# Tuning a minibinder against a YoeB family toxin

A tyrosine set among arginines marked the binding site on the target, a type II toxin-antitoxin system YoeB family toxin from Enterobacterales. The binder was a helical protein of 63 residues.

Target sequence: MYYNFDDSEQRTRYRQNKHIEVPQAAMRKYYEWRRLVRDYGHDPKTAAKSVSDANCEKLHGVTDTYSFRITQEHRVIFVKRGNNITVLSVGGHYVRQ

Starting binder: SEELIKEALEEAKEEIFEVFPDDEKAVVKYSRQLAKFMGLSEKEINEVINILKKMVKEAKARR

That tyrosine, target Tyr14, shared a mostly helical surface with Tyr30, Tyr31 and five arginines. All structures and binding effects described here were computed rather than measured. Each trial altered the template, meaning the best design so far, and only changes that improved on it were kept.

## Trial 1: Tyr30→Arg/Phe37→Leu

On binder helix 2, Tyr30 rested against target Arg15, while Phe37 nestled among target Asp7, Gln10, Arg11, Tyr14, Tyr30 and Tyr31. The variant's predicted binding fell far short of the template's. The binder shifted, leaving Arg30 without a steady partner and Leu37 against target Tyr14 and His19. Binder Gln33 and Lys36 lost their hold on Tyr14, and new contacts elsewhere did not compensate. Leucine may have underfilled the pocket, though either change could have been responsible.

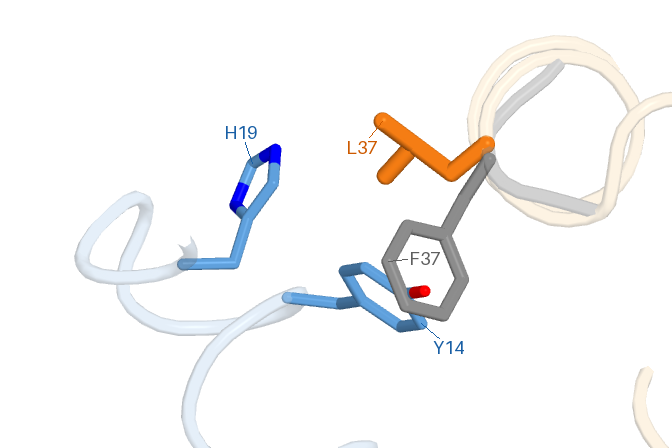
Phe37→Leu near target Tyr14 and His19, with the old binder laid onto the new pose (old side chain gray, new orange, target residues blue). The close-ups each come from a single predicted structure, whose polar contacts are dashed; some don't hold up in repeat predictions, and the text doesn't count them.

## Trial 2: Glu15→Ala

Glu15, on binder helix 1, formed a salt bridge with target Arg11. The computed call was far worse. The variant had no reliable placement on the target, suggesting that this charge pair, which alanine cannot form, helped position the helix.

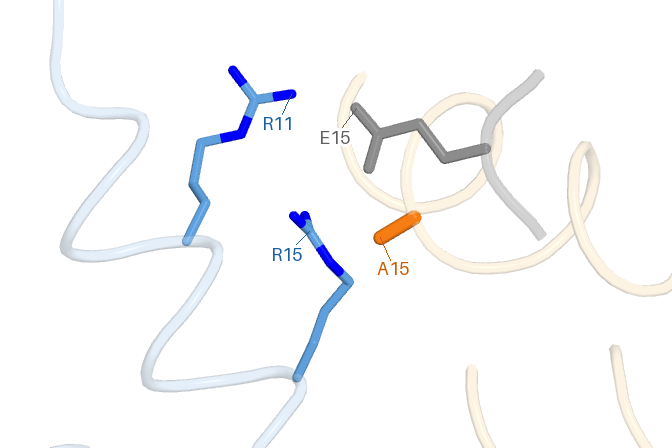
Glu15→Ala with target Arg11 and Arg15.

## Trial 3: Lys36→Asp/Met38→Leu

On binder helix 2, Lys36 lay against target Tyr14 and paired with Glu21, while Met38 touched target Tyr31. In the model, the variant looked like a far worse binder than the template. Its position was uncertain. Aspartate may have repelled Glu21, but leucine's share could not be separated.

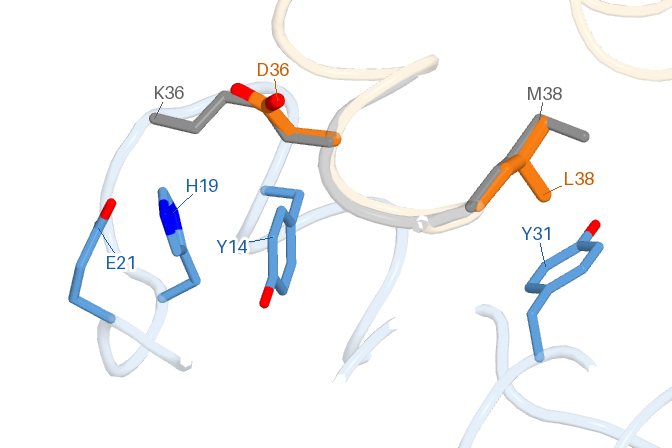
Lys36→Asp/Met38→Leu laid onto the template's pose, with target Tyr14, Glu21 and Tyr31.

## Trial 4: Leu4→Gln/Lys36→Trp

Leu4, on binder helix 1, touched target Arg28 and Tyr31, and Lys36 spanned target Tyr14 and Glu21. With both changes introduced, the predicted complex was much weaker. No dependable arrangement emerged, perhaps because a hydrophobic contact and a salt bridge were given up together.

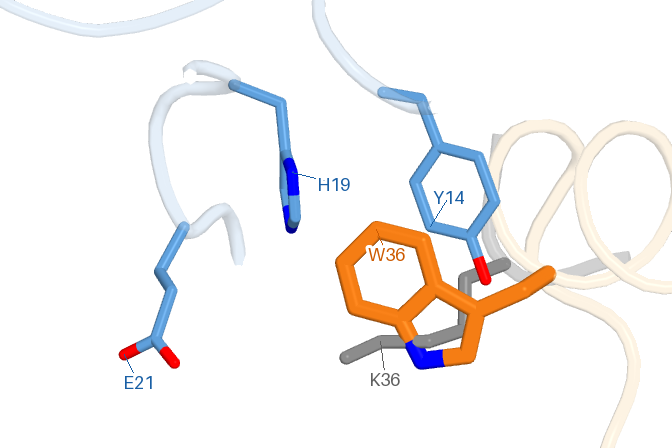
Lys36→Trp with target Tyr14, His19 and Glu21.

## Trial 5: Gly39→Leu/Ser41→Tyr

In the loop after binder helix 2, the Gly39 backbone hydrogen-bonded to target Gln24 and Arg28, which Ser41 only grazed. The variant was predicted to engage the target far less strongly than the template did. It could not be placed with confidence. Leucine may have distorted a turn that needed glycine's flexibility, or tyrosine may have crowded the site.

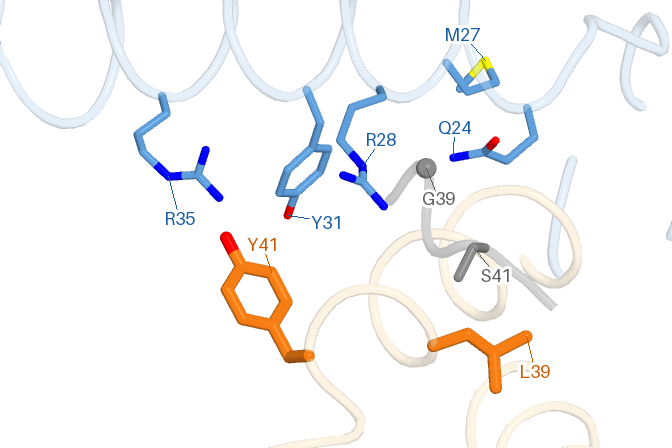
Gly39→Leu/Ser41→Tyr laid onto the template's pose, with target Gln24, Met27 and Arg28.

## Trial 6: Glu44→Pro

Glu44, on binder helix 3, made a salt bridge with target Arg28. By prediction, proline left the binder holding the target far less tightly. Pro44 made no lasting contact. The lost charge pair was a likely cause, though proline may also have disturbed the helix.

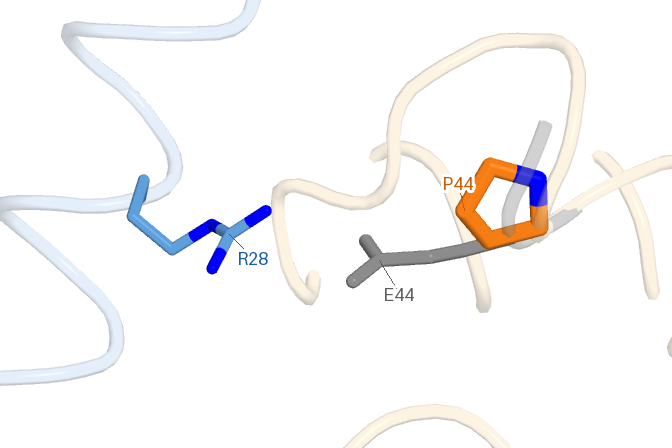
Glu44→Pro with target Arg28.

## Trial 7: Glu7→Asp

Glu7, on binder helix 1, paired with target Arg35 but lay near the like charge of Asp39. The variant's predicted binding roughly paralleled the template's, so glutamate stayed. The aspartate kept the salt bridge and no longer sat close to Asp39. Either acid apparently served, and easing the repulsion brought no evident gain.

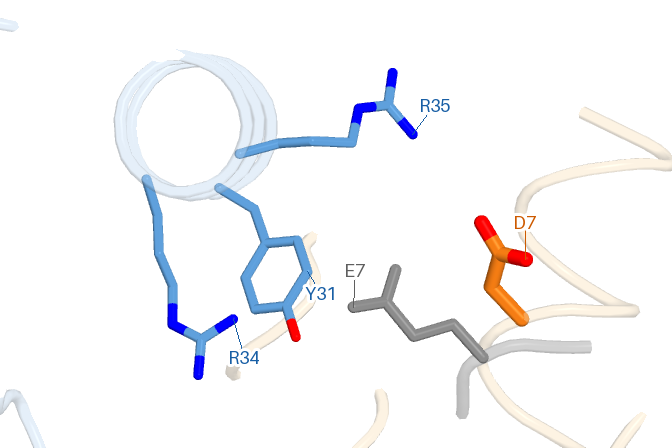
Glu7→Asp with target Tyr31, Arg34 and Arg35.

## Trial 8: Met38→Trp/Glu44→Gln

Binder Met38 leaned on target Tyr31, and Glu44 paired with target Arg28. The model's call was far worse. No trustworthy complex resulted. Tryptophan's bulk, glutamine's lack of charge or both could have been the cause.

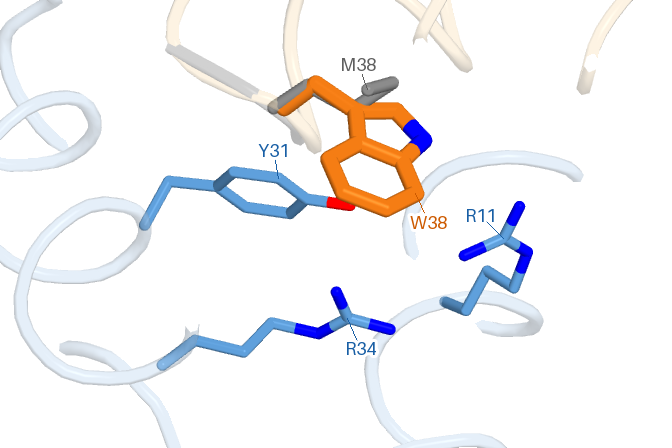
Met38→Trp laid onto the template's pose, with target Arg11, Tyr31 and Arg34.

## Trial 9: Glu11→Trp/Glu44→Arg

Binder Glu11, on helix 1, and Glu44 formed salt bridges with target Arg11 and Arg28, respectively. The modelled variant looked like a much poorer binder than the template. Its placement was unresolved, plausibly because both acids were gone and a positive charge now stood where Arg28 had found a partner.

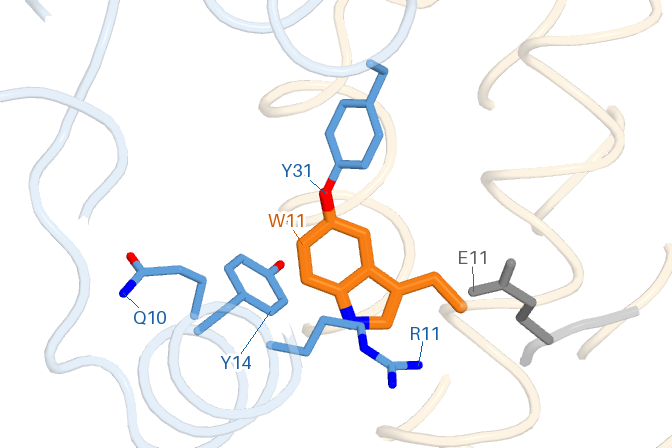
Glu11→Trp with target Arg11, Tyr14 and Tyr31.

## Trial 10: Glu11→Asp/Phe37→Trp

Binder Glu11 paired with target Arg11, which also lined the pocket around Phe37. With these changes, the computed complex was far weaker. Its contacts could not be trusted. Aspartate may have been too short to reach, or tryptophan too large to fit.

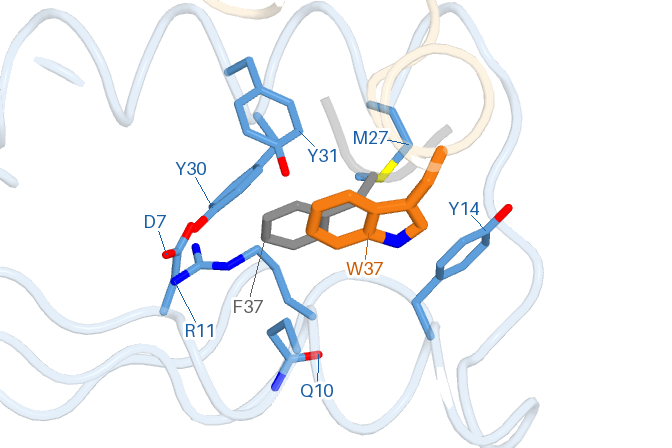
Phe37→Trp with target Asp7, Arg11, Tyr14, Tyr30 and Tyr31.

## Trial 11: Lys36→Met

Binder Lys36 offered its hydrocarbon stem to target Tyr14 and its charge to Glu21. The variant underperformed the template in predicted binding. Met36 still touched Tyr14, but the salt bridge disappeared, as did binder Gln33's hydrogen bond to the Tyr14 backbone. Packing alone seemed unable to replace the charge.

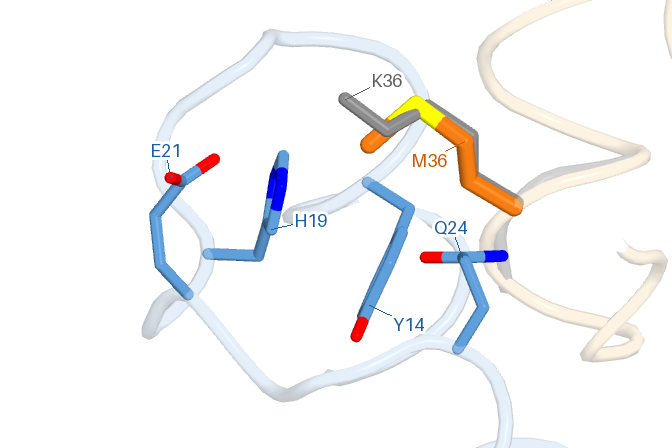
Lys36→Met with target Tyr14, His19, Glu21 and Gln24.

## Trial 12: Phe37→Gln

Binder Phe37 sat among the site's three tyrosines. Glutamine was predicted to leave the binder attached far less tightly. No convincing pose remained, suggesting that a flexible amide could not replace the ring's broad packing surface.

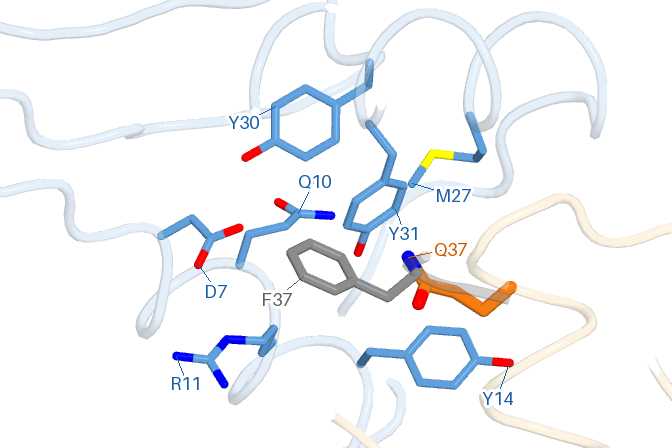
Phe37→Gln with target Asp7, Tyr14, Tyr30 and Tyr31.

## Trial 13: Phe37→Lys

The same binder ring also touched two charged target residues, Asp7 and Arg11. The lysine variant's computed binding lagged far behind the template's. Its position was unreliable. Any attraction to Asp7 presumably failed to offset losing the ring and bringing a positive charge near Arg11.

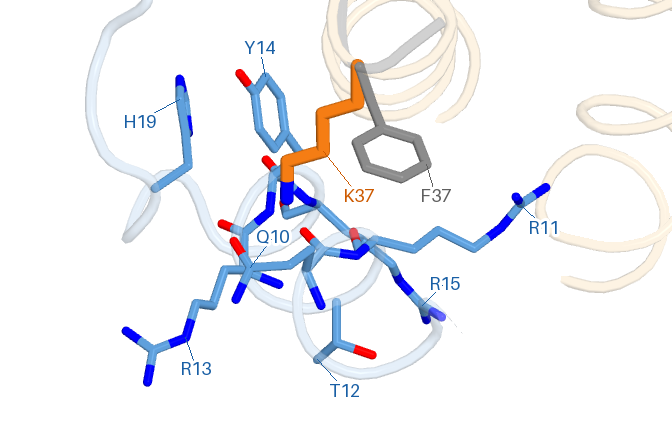
Phe37→Lys laid onto the template's pose, with target Gln10, Arg11, Tyr14 and Arg15.

## Trial 14: Lys36→Ile

Binder Lys36 still contacted target Tyr14 and Glu21 in the template. For isoleucine, the predicted call was worse. Ile36 kept the Tyr14 contact, and binder Phe37 gained one with target Met27. As with methionine, the missing salt bridge was the likely cost.

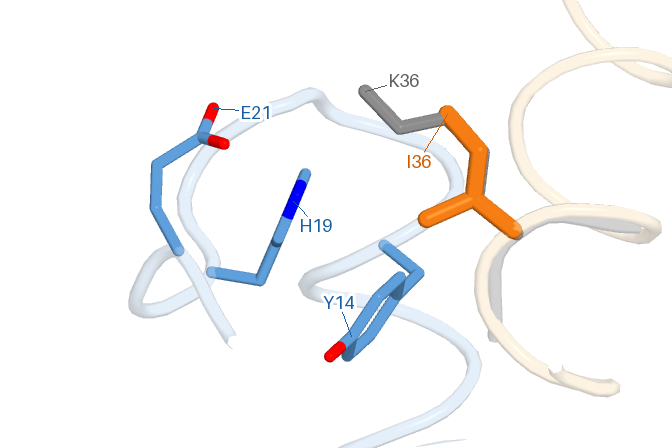
Lys36→Ile with target Tyr14, His19 and Glu21.

## Trial 15: Glu3→Asp/Ser41→Thr

Glu3, on binder helix 1, had no regular target partner, and loop residue Ser41 only brushed target Gln24 and Arg28. In the model, the variant looked like a better binder than the template, and both changes were carried forward. Asp3 remained unengaged, while Thr41 settled against Gln24. Threonine's extra methyl group may have improved the fit, though neither change was tested alone.

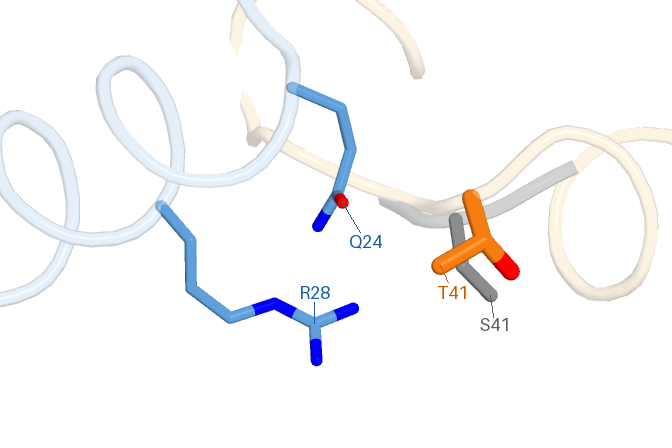
Ser41→Thr with target Gln24 and Arg28.

## Trial 16: Glu15→Arg/Phe37→Tyr

In the new template, Glu15 paired with target Arg11, and Phe37 filled its pocket, now touching target Met27 too. When both were changed, the predicted complex was far weaker. No clear binding mode emerged. Arginine may have repelled Arg11, consistent with the cost of removing this acid in trial 2, but the pair alone could not apportion the loss.

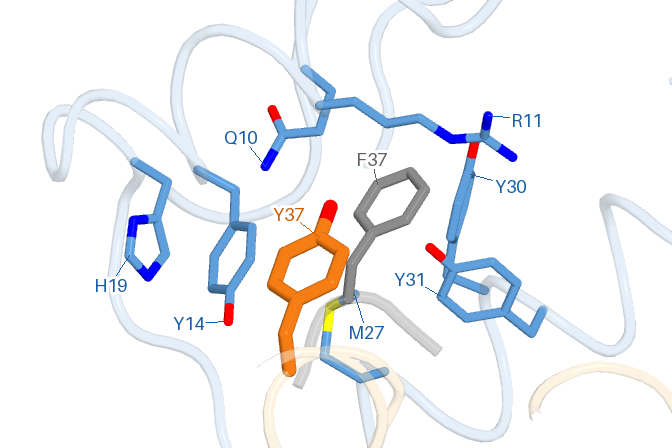
Phe37→Tyr with target Arg11, Tyr14, His19, Tyr30 and Tyr31.

## Trial 17: Phe37→Tyr

Binder Phe37 touched target Asp7 and Tyr30, among others, but its ring had no polar group to offer them. The tyrosine variant was predicted to engage the target more strongly than the template did, and the change was kept. Tyr37 preserved all the ring's contacts and added hydrogen bonds to those two residues. Its hydroxyl apparently satisfied the pocket's polar side, which also pointed to Glu15→Arg as the liability in trial 16.

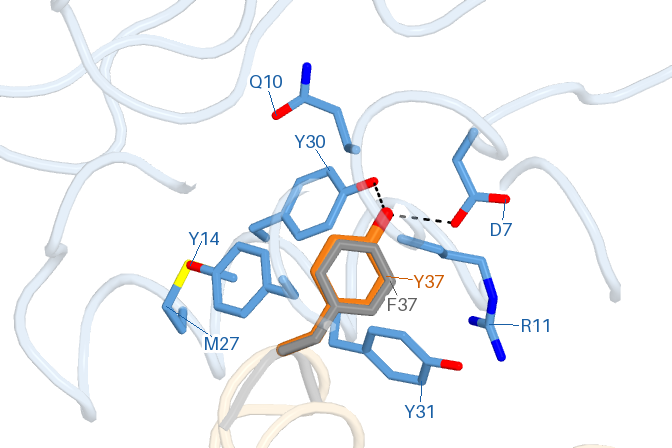
Phe37→Tyr with target Asp7, Tyr14, Met27, Tyr30 and Tyr31.

## What the target asked of a binder

The best design carried Glu3→Asp/Phe37→Tyr/Ser41→Thr. Its predicted binding was far better than the starting binder's, and its interface was modelled with confidence.

Final binder: SEDLIKEALEEAKEEIFEVFPDDEKAVVKYSRQLAKYMGLTEKEINEVINILKKMVKEAKARR

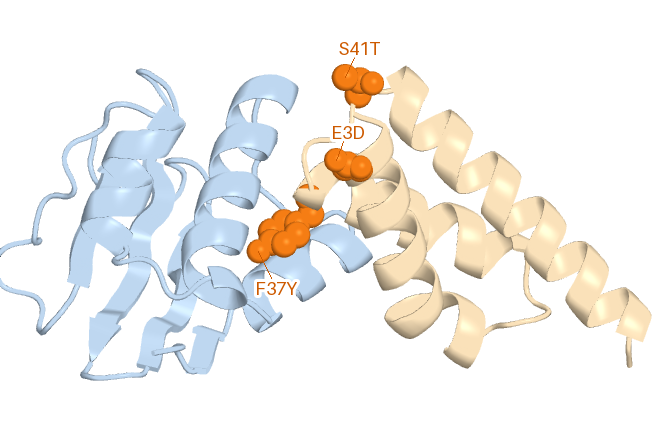
The whole final complex, with the target pale blue, the binder pale orange and the changed side chains as orange spheres.

The predictions favored a single aromatic ring at binder position 37, preferably tyrosine, which both packed and hydrogen-bonded. They also favored acids facing the target's arginines: Glu15 for Arg11, Glu44 for Arg28, and either acid at position 7 for Arg35. Binder Glu11 paired with Arg11 too, but was never changed alone. At position 36, lysine suited both target Tyr14 and Glu21.

The favored design had a compact loop, with Gly39 and Thr41 meeting target Gln24. It retained binder Tyr30 against target Arg15, Gln33 hydrogen-bonded to target Tyr14 and Asn17, and Met38 against target Tyr31, although their individual worth was not established.

The predictions argued against nonaromatic residues at position 37, removing the charges at 15 or 36, and proline at 44. Bulkier residues at 11, 38, 39 and 41, such as tryptophan, leucine or tyrosine, also fared poorly, as did tryptophan at 37, but that evidence came only from paired changes.